The target is a VWFA domain-containing protein from Micromonosporaceae.

Target sequence: MVTTQQPTAPFEGARSARIRTYLIYIVLDTSESMRTPARGAAPQDAPLQHFVNLIPRMLRDLADSPVINSIASVSVLAFNDRPEVLRPMTSLVQAVAIGKPRLGYGTDYASVLKFMVEQHPKDVRAVNLGRAREGLTVDVARPWVFFITDGRPYARSANQETAEWMVHRDRLVNLPIGARIAAIGLPGADRDTLWELATGDDNGSRNAFISDRRTTPRELSGSVVDAIQQSIGMSTSAGMLTIESPVGMRRIDRPRRARD

Starting minibinder sequence: MFKFSMKSSELEERLKEFKEAAKEYLPDKKEEVDEQLEELFKEIKEIIEEKEDGSLLLFTAIDGYDVWITVERKEDGDDEIKFFIEKQN

Predicted complex (target, then binder):
Amino acid sequence: MVTTQQPTAPFEGARSARIRTYLIYIVLDTSESMRTPARGAAPQDAPLQHFVNLIPRMLRDLADSPVINSIASVSVLAFNDRPEVLRPMTSLVQAVAIGKPRLGYGTDYASVLKFMVEQHPKDVRAVNLGRAREGLTVDVARPWVFFITDGRPYARSANQETAEWMVHRDRLVNLPIGARIAAIGLPGADRDTLWELATGDDNGSRNAFISDRRTTPRELSGSVVDAIQQSIGMSTSAGMLTIESPVGMRRIDRPRRARD
Amino acid sequence: MFKFSMKSSELEERLKEFKEAAKEYLPDKKEEVDEQLEELFKEIKEIIEEKEDGSLLLFTAIDGYDVWITVERKEDGDDEIKFFIEKQN
């Protein structure tokens, strides 16, 4: 007889029932600038509103793919002065609404990165528990983070120093979490910061992208969401975070200071 | 956080060392650590052999702690295996 301490299902059926599971965090800047439409534009034309409308549609479209929906769980996080869970880490097969972001002013990188470090083991435990109830064993992969922002690190009415958020970024990307980060910069974002935040390959290239300034918020939001959707499909097939530049954006080059 | 690393070629001999080190890390839980890691070790070869590059969280019955296993595949086939024990928060 198997006790609750050592569940029978996860290991007794491991070879035939083991399911690779990807944890995906979509991290959305909800600062004041993201809520501000361009001069003369309607309030619903603010960048944030486009993402709030488009992300649920993307998740529904991904859920229509049996290959993806059986192995992917997605959480949507917001951050401004504080982090906020808009969608808890939930399997794509579950229709879970995305919450309305609370108002805030800052762009606190350190707080959302620290939150993810603390939240990830809780999310893994929740996924393992849900799969055990389904009689499935779970093999949890490195999480993938899509980080979307239009701002510099800014908190408590001041620029946030690199060291303050980097310590949490390093904890997030190092084992045992081992997260991989794609950093996506809308107009206003700091290109060097995004490069430092992002992860990449052994050749020094990182998944950090910056917009060209000729693209409208509607077009750019659509391009970003399309690139994330394509990336989730490519990444689950490849077993590693794979993302191409969103239309209207370019990959950020390594800063001079980061070179050996 | 507690970390213990080994090569896959060393697995059999190093698992004993891992268990003893874990008991020293959690001296108030030696009996629980001993029992739960022995249960894990019964299946550890299969888990490691089938695990792809990445993280695996194992919820053992060590109250209040997570046990993580990661495998880094190497070109020479002598993979790097890491165990982590971390207090739950």

All structures and outcomes described here are computed predictions, and none has been checked by experiment.

The first candidate carries F59K, and the predicted verdict is a greatly impaired binder. In the starting design, F59 on the binder's second strand rests against target V124 and R125; with lysine there, no reliable bound arrangement emerges. Losing the aromatic ring probably hurts, as may placing a positive charge near R125.

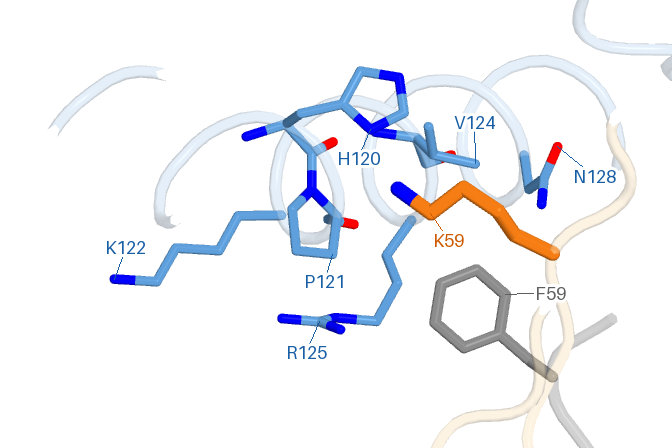
F59K laid onto the earlier pose near target V124 and R125, with the old side chain gray, the new one orange and target residues blue. Dashes in these pictures mark polar contacts in a single prediction; the text goes by what most predictions agree on, which may be fewer bonds.

The binder with E43F is expected to bind less avidly than the starting design. Glutamate at this position in the second helix touches target F11, whereas phenylalanine meets target T137. One contact replaces another, which does not by itself explain the decline.

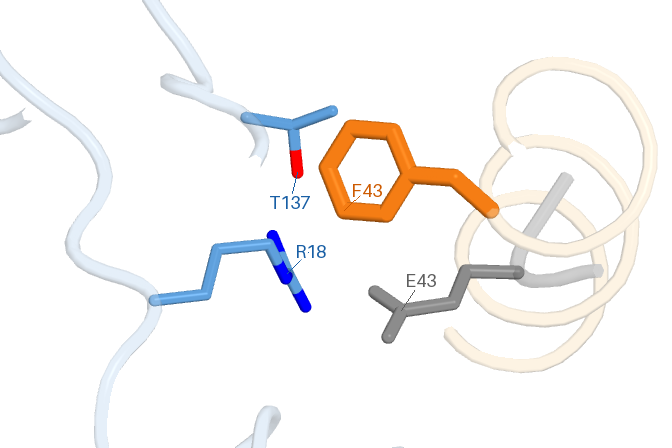
E43F near target R18 and T137, with the old binder laid onto the new pose.

For T60F, predicted binding is weaker than that of the starting design. Threonine, on the second strand, has no stable partner, while phenylalanine reaches target P10. However, the binder shifts, and although its E52 gains packing against target R20, its W68 parts from target H120, P121 and P176. The new contacts seem a poor exchange for that packing.

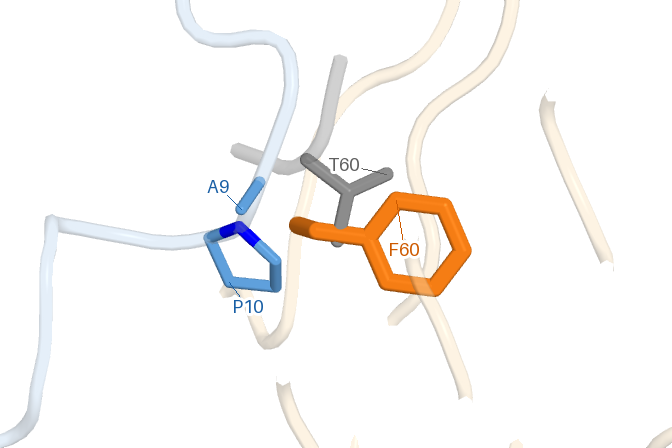
T60F near target A9 and P10, with the old binder laid onto the new pose.

With W68V, the computed binding outlook is strongly negative. W68 projects from the third strand onto target H120, P121, V124 and P176, and the valine variant cannot be placed on the target with confidence. A small branched side chain presumably fails to cover the surface spanned by the broad indole ring.

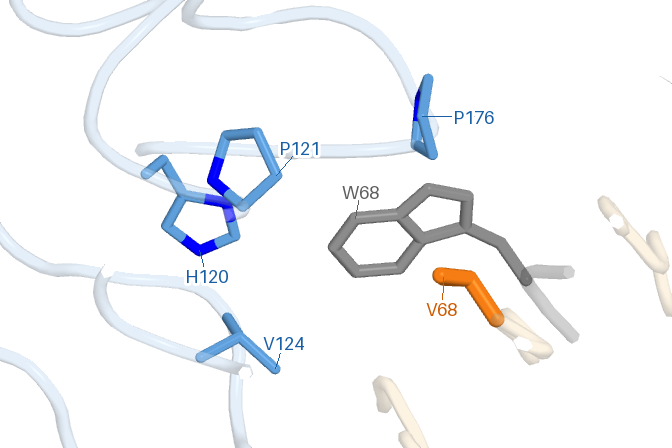
W68V with target H120, P121, V124 and P176.

T70Y is predicted to render the binder far more potent at binding the target. Threonine, on the third strand, touches only target L175. In a shifted pose, tyrosine keeps that contact, lies against target R142 and hydrogen-bonds to it. A ring tipped with a hydroxyl plausibly suits this mix of nonpolar and charged neighbours. The swap is carried forward into the best design so far.

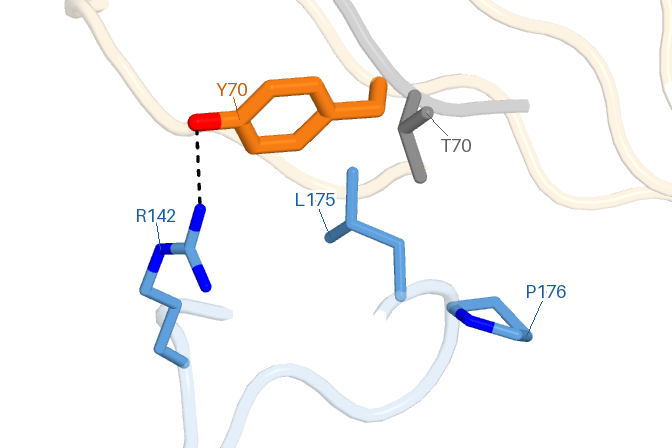
T70Y with target R142, L175 and P176.

The next candidate adds F59Q, and the modelled verdict is an impaired binder. In the T70Y design, binder F59 lies against target L136. Glutamine instead touches target V124, hydrogen-bonds to N128 and pairs its backbone with that of V138. The backbone of binder S55 also bonds to target R20, but Y70 loses its hydrogen bond to target R142. The added polar contacts apparently do not make up for the ring.

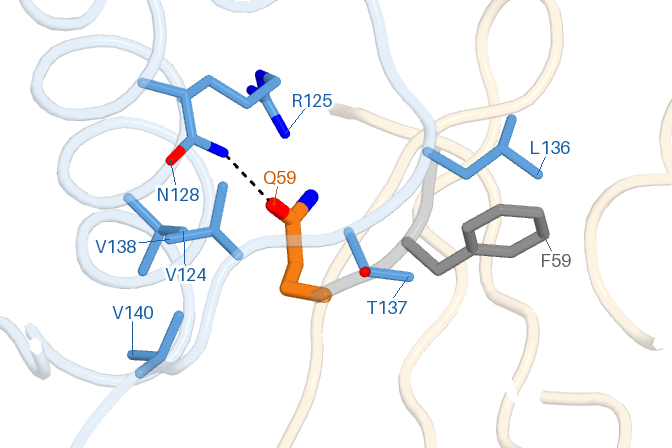
F59Q with target V124, N128, L136 and V138.

The binder with Y70Q is expected to bind far less avidly than the best design so far. Where tyrosine engages target R142 and L175, glutamine yields no dependable model of the complex. Since glutamine can also form hydrogen bonds, the result suggests that the ring's bulk and shape matter.

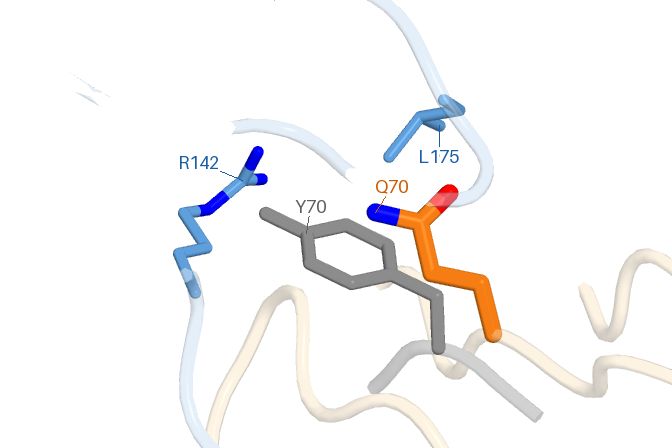
Y70Q with target R142 and L175.

In the case of L56S, computed binding is weaker than that of the best design so far. L56, on the second strand, shares a backbone hydrogen bond with target V140. Serine only grazes target R20 and D139 as the binder moves, though the backbone of binder S55 gains a bond to R20. Leucine may help hold the strand in position for backbone pairing.

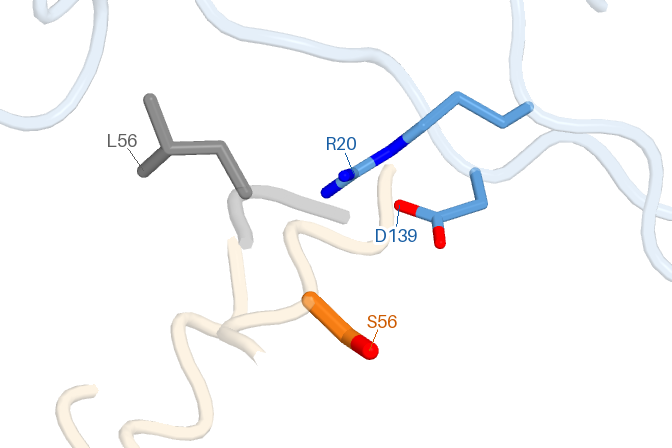
L56S near target R20 and D139, with the old binder laid onto the new pose.

For Q88R, the predicted binding outlook is negative. Q88, in a loop at the binder's C-terminal end, leans on target R125. Arginine retains the contact but brings like charges together, and binder K51 also comes close to target R18. Repulsion is a plausible contributor.

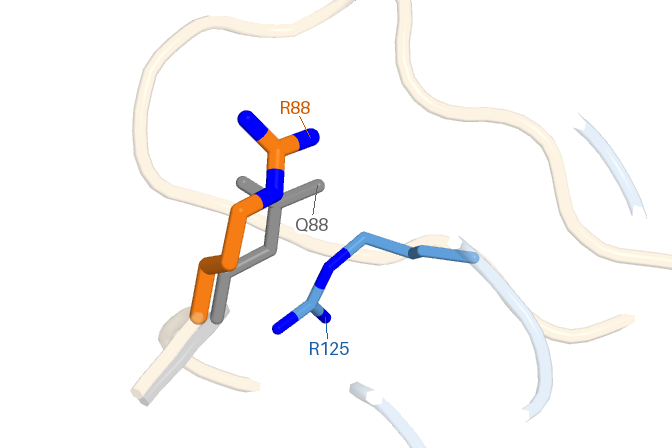
Q88R with target R125.

L58T renders the binder less potent in its predicted binding. L58, on the second strand, touches target V124 and makes a backbone hydrogen bond with target T137. Threonine keeps the V124 contact, but the pose changes and the bond disappears. Its shorter side chain, branched near the backbone, may seat the strand less well.

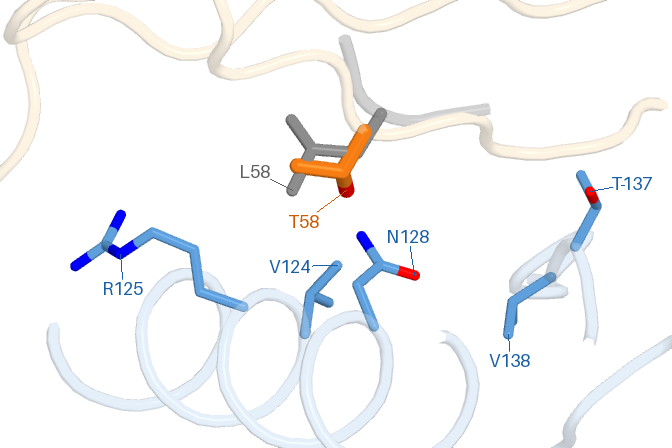
L58T with target V124, T137 and V138.

The L58V candidate receives the computed verdict of an impaired binder. Leucine's contacts with target V124 and T137 both vanish, and valine finds no lasting replacement. Because polar threonine and nonpolar valine both fall short, leucine's reach and shape seem to count for more than hydrophobicity alone.

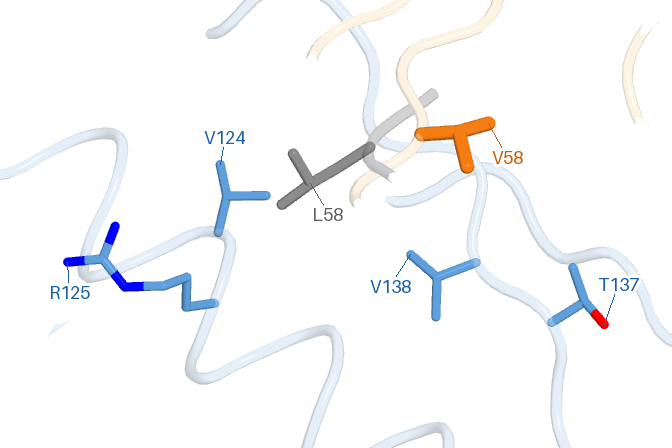
L58V with target V124, R125, T137 and V138.

The binder with Q88E is predicted to bind much less avidly than the best design so far. Glutamine rests against target R125, and glutamate could in principle form a salt bridge there, yet no convincing bound structure results. The contacts offer no explanation, but neutral glutamine fares better than either charged replacement.

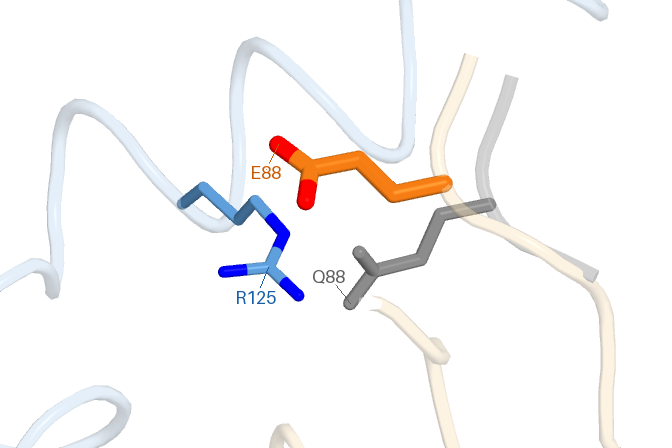
Q88E with target R125.

When F59V is assessed, its modelled binding is far weaker than that of the best design so far. Valine touches target V124 in place of phenylalanine's partner, L136. Elsewhere, binder S55 gains a backbone bond to target R20 and binder L57 meets target V140. These gains do not compensate, suggesting that position 59 needs more than a small nonpolar group.

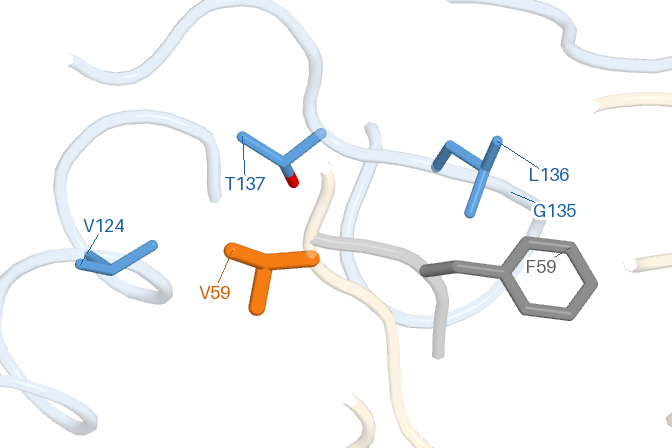
F59V with target V124, G135, L136 and T137.

With F59P, the expected binding outlook is negative. The contact with target L136 is lost, proline finds no regular partner, and the binder repositions. Proline lacks both the aromatic ring and the backbone NH used in strand pairing, and either could matter. The contacts do not show why it costs less than valine.

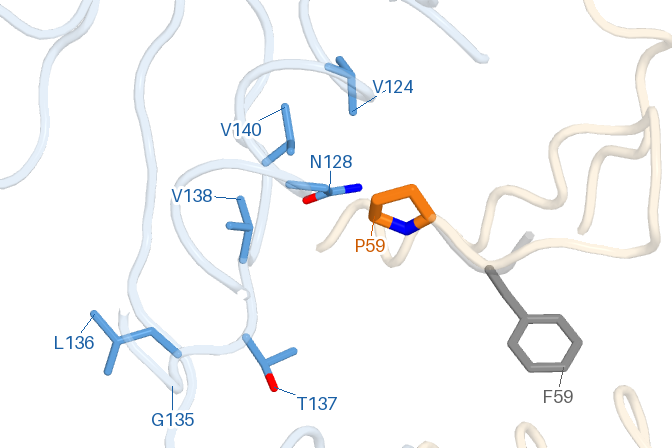
F59P with target V124, L136, T137 and V138.

W68H is computed to leave the binder far less potent at binding than the best design so far. Tryptophan covers target H120, P121, V124 and P176, whereas histidine reaches only P176. Taken with the valine result, this suggests that the position needs a large, mostly nonpolar surface, which a smaller and more polar ring cannot supply.

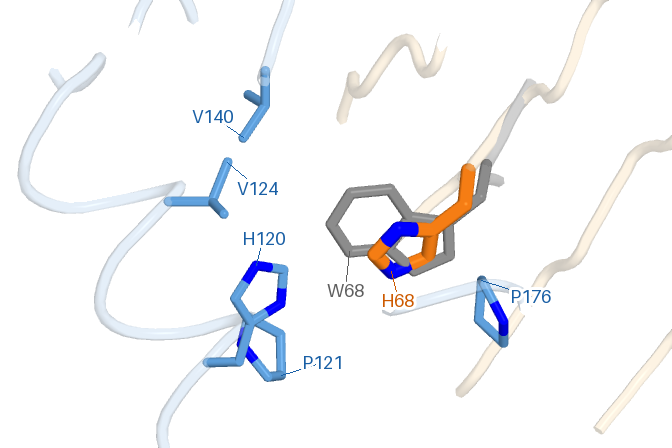
W68H with target H120, P121, V124 and P176.

For the I47W candidate, the predicted verdict is an improved binder. Isoleucine, in the second helix, touches only target R18; tryptophan extends this packing to target V138 and D139 and hydrogen-bonds to T137. Binder E46 gains a salt bridge with target R18, the S55 backbone bonds to target R20, and T60 bonds to the backbone of target L136. Together these gains appear to outweigh the loss of the hydrogen bond from Y70 to target R142, and the swap is kept.

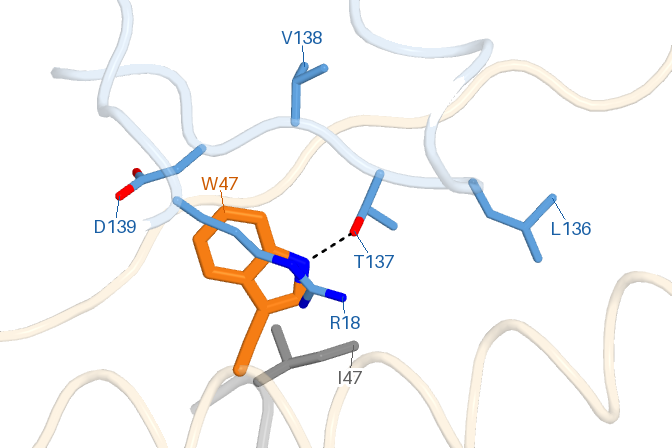
I47W with target R18, T137, V138 and D139.

The best design overall combines T70Y and I47W. It is predicted to bind far better than the starting design, through a confidently modelled interface.

Final minibinder sequence: MFKFSMKSSELEERLKEFKEAAKEYLPDKKEEVDEQLEELFKEIKEWIEEKEDGSLLLFTAIDGYDVWIYVERKEDGDDEIKFFIEKQN

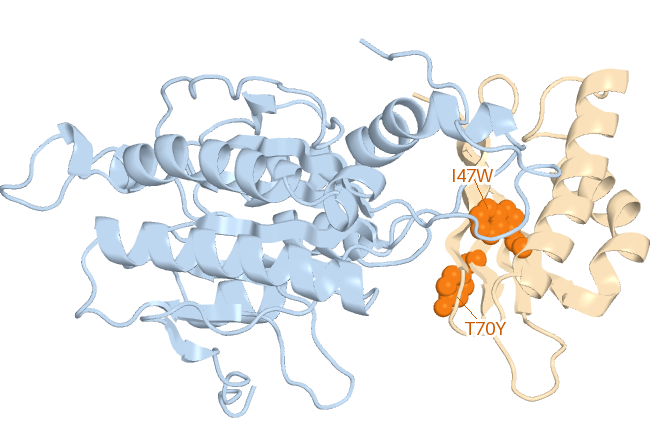
The whole final complex, with the target pale blue, the binder pale orange and the I47W and T70Y side chains as orange spheres.

Against this target, the predictions favor large aromatic side chains at four binder positions: W68 over target H120, P121, V124 and P176; Y70 against target L175; F59 against target V124, R125 and V138; and W47 across target R18 and T137 to D139. They also favor leucines at binder positions 56 and 58, in a strand that pairs its backbone with target V138 and V140, and neutral glutamine at 88. Around this core, the final model forms salt bridges from binder E46 and E50 to target R18, from K51 to target D139, and from D66 to target R125. The changes to avoid are smaller or nonaromatic residues at 59, 68 and 70, shorter ones at 56 and 58, and either charge at 88. Aromatic bulk is not favored everywhere, since phenylalanine at 43 or 60 weakens predicted binding.